Student: The target is an IrrE N-terminal-like domain-containing protein from Virgibacillus.

Target sequence: MLTYTRAEEFVYKLLKYLDIQSPRQLNIENISKQLGIKVQYWNYSSELDCYKGRYVMSLELKETMQEQWQEFAHELCHFFWHEGRQEFIPILFLQLQEWQANNFSYHLSVPTFMLQQIDNASPIVIANTFNVEYEFACHRFEMYRNKLYFQGVYHEHYTIGS

Starting minibinder: GMSEEEKAEAVAALERRIAILRKKKEAKKAMVAAGATEEETAEAGLGGSPRQYEVHIHIHKLLIEYVLGQ

Co-folded model of the target and the binder:
Amino acid sequence: MLTYTRAEEFVYKLLKYLDIQSPRQLNIENISKQLGIKVQYWNYSSELDCYKGRYVMSLELKETMQEQWQEFAHELCHFFWHEGRQEFIPILFLQLQEWQANNFSYHLSVPTFMLQQIDNASPIVIANTFNVEYEFACHRFEMYRNKLYFQGVYHEHYTIGS
Amino acid sequence: GMSEEEKAEAVAALERRIAILRKKKEAKKAMVAAGATEEETAEAGLGGSPRQYEVHIHIHKLLIEYVLGQ
Repeated sequence: MLTYTRAEEFVYKLLKYLDIQSPRQLNIENISKQLGIKVQYWNYSSELDCYKGRYVMSLELKETMQEQWQEFAHELCHFFWHEGRQEFIPILFLQLQEWQANNFSYHLSVPTFMLQQIDNASPIVIANTFNVEYEFACHRFEMYRNKLYFQGVYHEHYTIGS
Repeated sequence: GMSEEEKAEAVAALERRIAILRKKKEAKKAMVAAGATEEETAEAGLGGSPRQYEVHIHIHKLLIEYVLGQ
């Protein structure tokens, strides 16, 4: 089994807690419902508000369902790491840079533990399986291949009788 | 990376958040047991369901593990 980064471990434990075991369950409706977030769409920048204990995520409307899902995953990272902004958690610790949010969105939308179960993964397979854009899938696939090479997983690459 | 002081401060903040969420969950339960409506609990700032409070508490625990590298 691959060694997981902190981000991968967080995603794995969260999705297991939510009983999300397959890519079909990785969508805006399922996740927002389980987290108690009302999702709405508008033409402004995405944001998250809390009013009387109710969370409303206003997502910038995107042209495709893939882009919209990726936007949700990105904004959800801000929900996890910045939920306390509205309750004054120290900014220095929880101030998430956009590159970190982007990294998290790749792992949330295409989790390593689900990728490991796909034989002969490729950008096309990832894009179709996880409902993400092809270019997004290409980057995620490169991240995954890099992980395999740098962690010395060569001994775990058995030829599986196809 | 985070210094040990930054980690300790982040953990303390997350634990305060968990304590607040637990108090809100118990307050919600108490109001419901006393016959409060969903509208009355929402006006008191307790609009989340008990399940939602549990999920949010769990997320904060996972954030603590993330901060500590576990």

All structures and binding effects here come from computation, not measurement.

The first round changes the binder's A to R at position 42, H to F at 56 and L to K at 62. What happens?

Tutor: It underperforms the start badly in silico, with no reliable binding pose. Binder H56 had hydrogen-bonded to the target's E83 and L35 backbone, while binder L62 lay against the target's F10, K13 and L14. Removing those bonds or burying a charge could each hurt, but their shares are unknown.

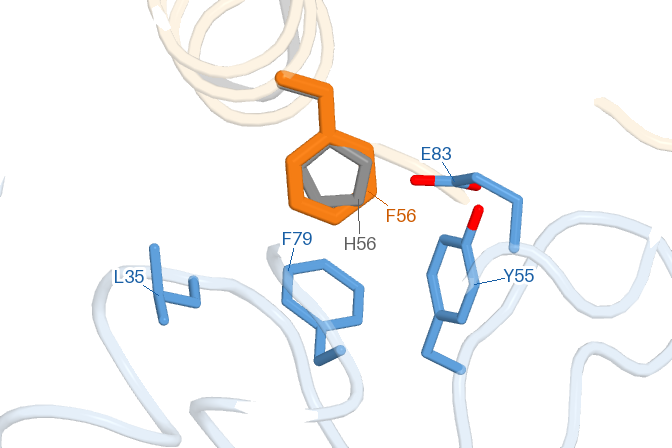
H to F at position 56 near target L35, Y55, F79 and E83, with the old side chain gray, the new orange and the target blue. Throughout, dashed lines are the polar contacts of just the one model drawn; the text goes by what most predictions agree on, which may be fewer bonds.

Student: What about H to I at position 58, in helix 3?

Tutor: That outperforms the start in silico and becomes the template, the design later changes build on. Both side chains rest against target Y17, so the more hydrophobic isoleucine may simply suit that ring better.

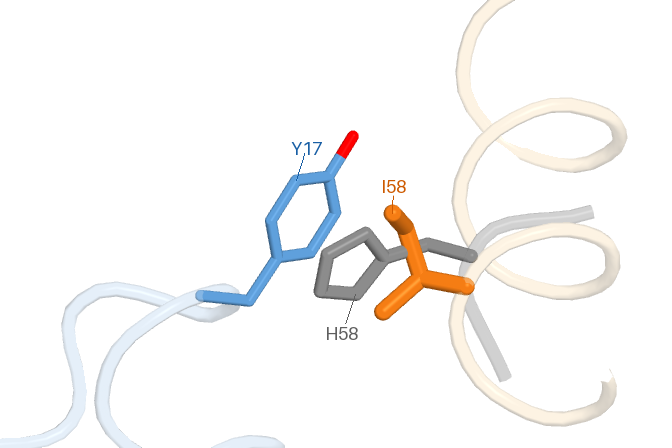
H to I at position 58, beside target Y17.

Student: And E to P at position 54 with E to Q at 65?

Tutor: The pair underperforms the template by far, leaving no trustworthy pose. Binder E54 only grazed target Y17, but proline can disrupt helix 3. Glutamine also lacks the charge behind binder E65's salt bridge to target K13. Either could be responsible.

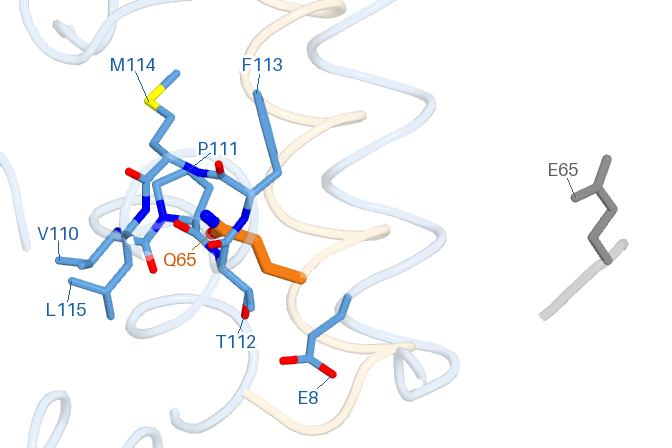
E to Q at position 65, overlaid on the earlier pose, with target E8 and V110 to L115.

Student: How do V to Y at position 55, I to Y at 58 and Y to E at 66 fare?

Tutor: They underperform heavily in silico. Both new tyrosines keep contact with target Y17, and the one at 55 adds a hydrogen bond to target Q34. However, glutamate at 66 gives up the packing against target W81, and binder R51 stops hydrogen-bonding to target Y17. Those losses may outweigh the new bond.

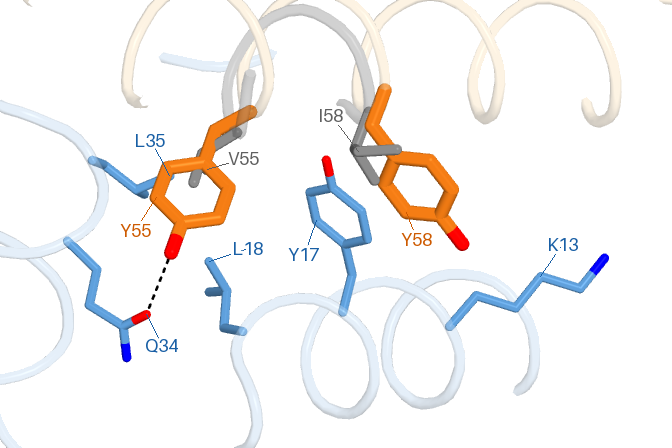
V to Y at position 55 and I to Y at 58, with target Y17, L18 and Q34.

Student: Suppose we change L to K at position 63 and Y to Q at 66?

Tutor: In silico, that underperforms by a wide margin. Lysine hydrogen-bonds to the backbone of target F80 but leaves target F10, while glutamine loses target W81. This aromatic patch probably prefers hydrophobic cover.

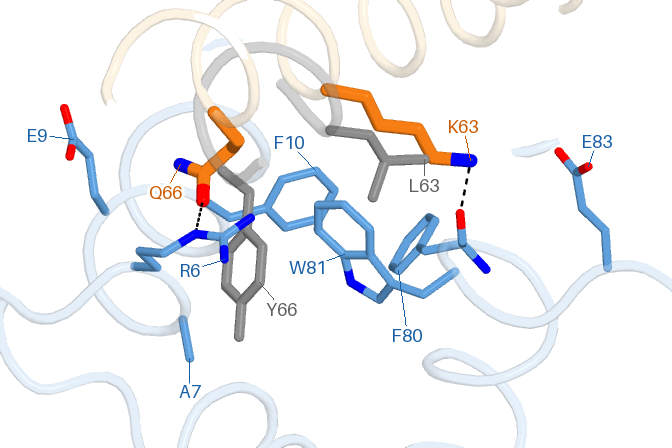
L to K at position 63 and Y to Q at 66, with target R6, F10, F80 and W81.

Student: What does I to F at position 58 do?

Tutor: It roughly ties with the template, which stays. The ring touches target K13 as well as Y17, but two backbone hydrogen bonds disappear elsewhere.

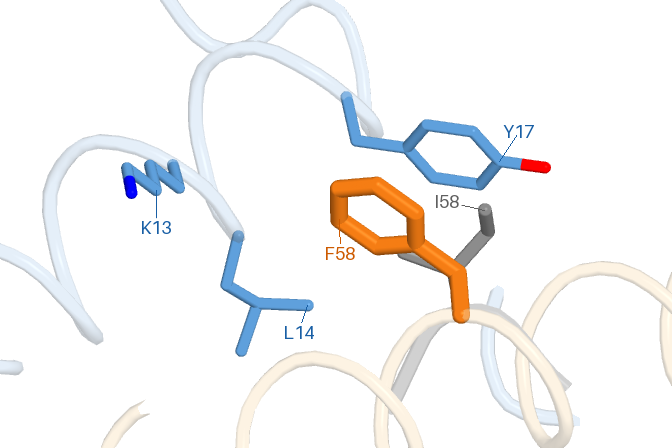
I to F at position 58, with target K13, L14 and Y17.

Student: Next are A to E at position 42, G to L at 48 and Y to F at 53.

Tutor: This round outperforms the template by a large margin in silico, and all three changes carry forward. In helix 2, where alanine only brushed target K52, glutamate forms a salt bridge with target R54. Leucine gives the loop a side chain to set against target G36. Position 53 has no lasting contact before or after. The new contacts plausibly help, though no change is tested alone.

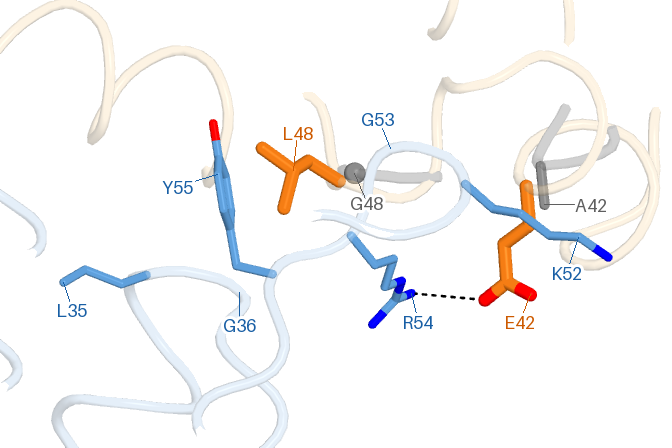
A to E at position 42 and G to L at 48, with target G36, K52 and R54.

Student: And M to W at position 2 with E to I at 9?

Tutor: Together they outperform in silico and give the new template. Neither old residue held a steady contact in the previous template. Now the tryptophan lies against target I91 and Q95, the isoleucine skims target I89 and I91, and binder E6 also meets I91. Covering this hydrophobic spot may explain the gain.

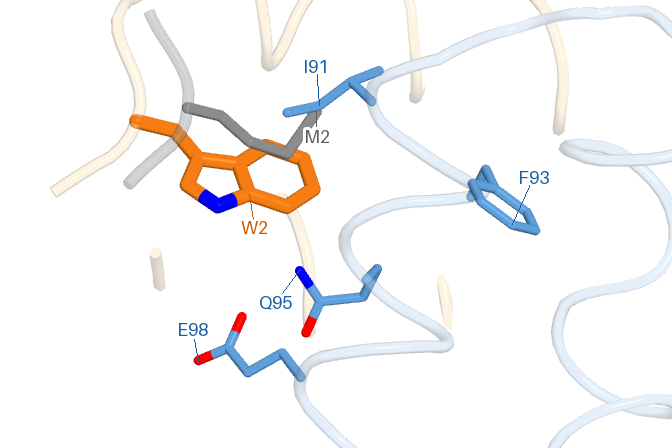
M to W at position 2, with target I91 and Q95.

Student: What about E to T at position 6, L to F at 63 and Y to W at 66?

Tutor: The combination underperforms in silico. Threonine loses target I91, and phenylalanine trades the target's W81 and W99 for F80 and G84. Binder Y66 had hydrogen-bonded to target Q95 and W99, and tryptophan keeps neither bond, perhaps for want of the hydroxyl.

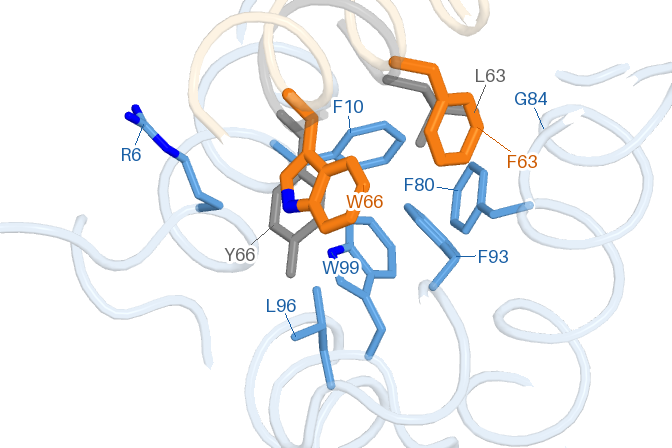
L to F at position 63 and Y to W at 66, with target F10, F80, G84 and W99.

Student: How about E to V at position 6 with H to F at 56?

Tutor: This round underperforms the template. Valine misses target I91, and binder W2 loses its contacts too. Phenylalanine keeps histidine's packing against target Y55 and F79, but cannot hydrogen-bond to the backbone of target L35. Either change could carry the cost.

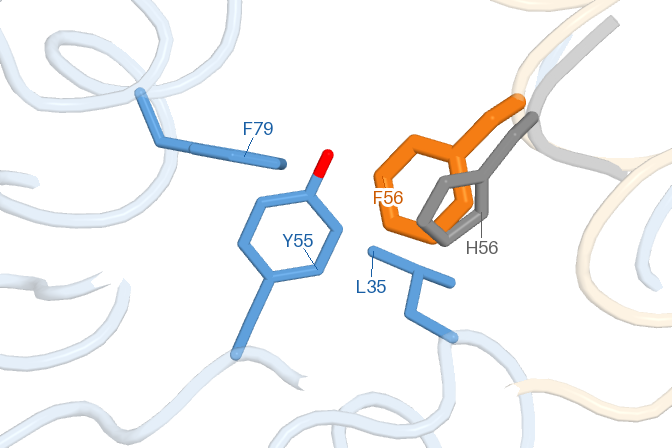
H to F at position 56, with target L35, Y55 and F79.

Student: And V to M at position 55?

Tutor: Methionine underperforms valine in silico. It touches the same target residues, Y17 and L18, but the pose moves and binder W2 and E6 come away from target I91. The site probably suits a compact side chain.

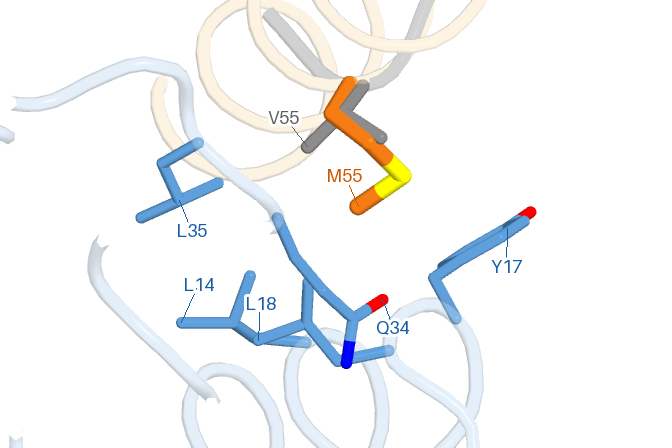
V to M at position 55, with target Y17, L18 and L35.

Student: What comes of L to I at position 48 and E to D at 54?

Tutor: They perform on a par with the template and are not kept. Isoleucine meets target G36 and R54 as leucine does, and either acid only grazes target Y17.

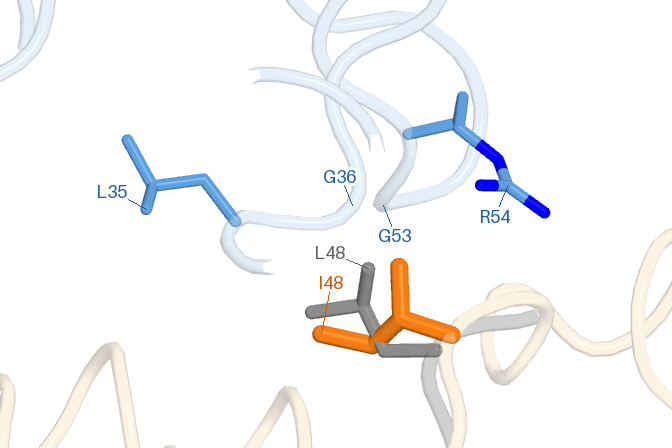
L to I at position 48, with target G36 and R54.

Student: What if L to F at position 63 comes alone?

Tutor: It underperforms in silico. The ring keeps target F10 and W81 but loses W99, and nearby binder Y66 lets go of target Q95. Leucine seems to fit better among these aromatics, so this change may account for some of the earlier three-change loss.

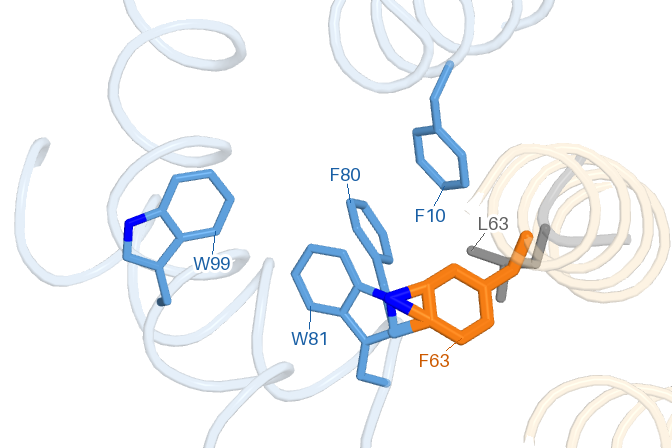
L to F at position 63, with target F10, W81 and W99.

Student: How do E to W at position 42, L to Y at 46 and R to L at 51 turn out?

Tutor: In silico, the trio underperforms. Tryptophan lies against target Y51, K52 and R54 but forfeits the salt bridge. Position 46 still only brushes target K52. Leucine at 51 loses arginine's hydrogen bonds to the side chain and backbone of target Y17. The added packing apparently cannot replace these polar links.

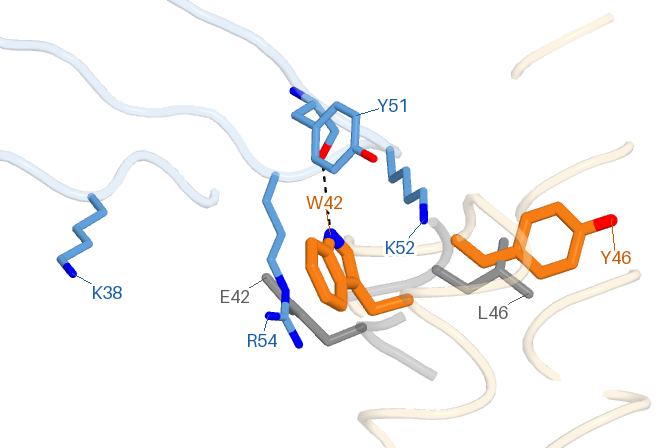
E to W at position 42 and L to Y at 46, with target Y51, K52 and R54.

Student: And A to V at position 10 with V to I at 67?

Tutor: The result is about level, so the template stands. Valine sits more fully against target I91 and L92 than alanine did, and position 67 stays on target W81. Binder Y66 loses target Q95, which may offset any gain.

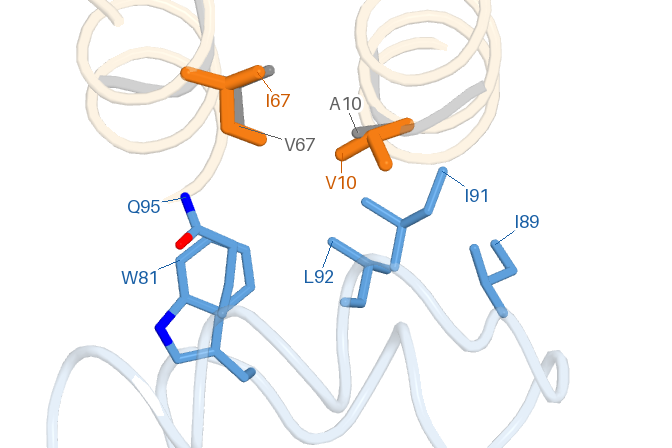
A to V at position 10 and V to I at 67, with target W81, I91 and L92.

Student: What about E to D at position 40 with I to F at 58?

Tutor: It roughly matches the template in silico and is not adopted. Neither acid at 40 holds a target contact, and phenylalanine, like isoleucine, rests on target Y17.

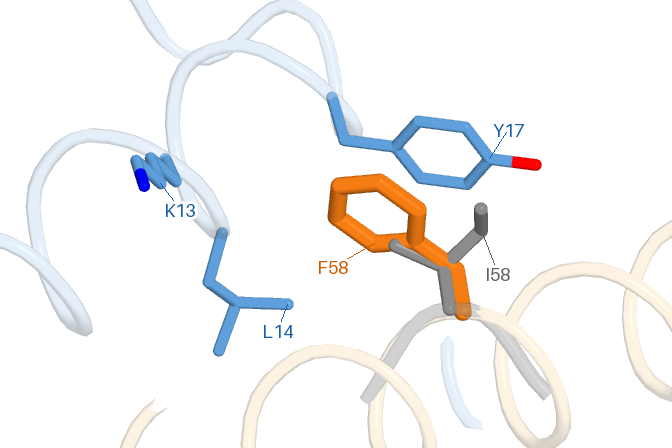
I to F at position 58, near target K13, L14 and Y17.

Student: And A to W at position 13 with L to E at 62?

Tutor: These underperform severely in silico. Where alanine skimmed target I89 and L92, tryptophan presses on target W81, H82 and I89. Glutamate gains a salt bridge to target K13 but loses target L14. The binder also shifts, perhaps from the added bulk or the charge in a hydrophobic site.

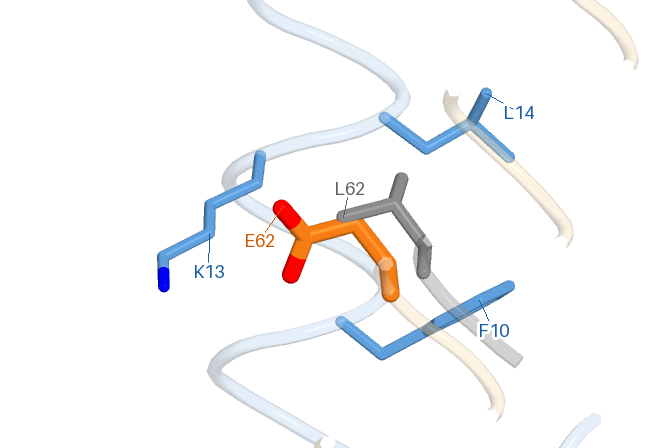
L to E at position 62, with target F10, K13 and L14.

Student: Which design is best overall, and what does this target want?

Tutor: The best is the template from round eight, which far outperforms the start in silico. It carries H to I at position 58, A to E at 42, G to L at 48, Y to F at 53, M to W at 2 and E to I at 9.

Final sequence: GWSEEEKAIAVAALERRIAILRKKKEAKKAMVAAGATEEETEEAGLGLSPRQFEVHIIIHKLLIEYVLGQ

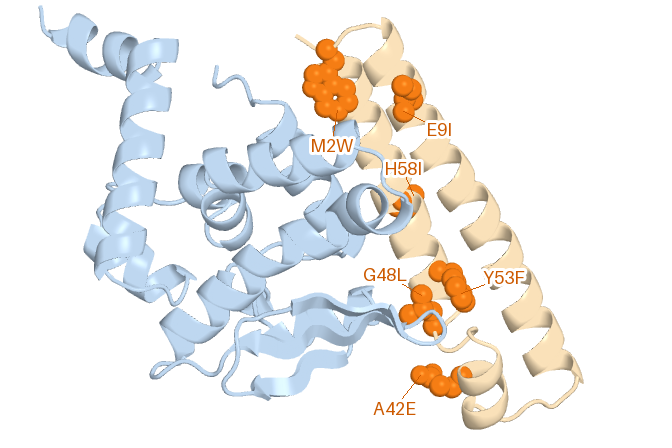
The final complex, with the target pale blue, the binder pale orange and the changed side chains as orange spheres.

The predictions favor a hydrophobic face on binder helix 3: compact V55, isoleucine or phenylalanine at 58, and I59, L62 and L63, together covering the target's F10, L14, Y17, L18, F80 and W81. Binder Y66 adds both a ring and hydrogen bonds, to target Q95 and W99. Beyond that helix, they favor leucine or isoleucine at 48 against target G36, and binder W2 over target I91.

Polar partners complete the modelled interface. Binder R51 and H56 hydrogen-bond to target Y17 and L35, while binder R17, E42, E43 and E65 pair with target E83, R54, K52 and K13, respectively.

The predictions argue against methionine at 55 and phenylalanine at 63. Less certainly, since these came with other changes, they discourage charges at 62, 63 or 66, proline within helix 3, and trading the polar links for hydrophobic bulk.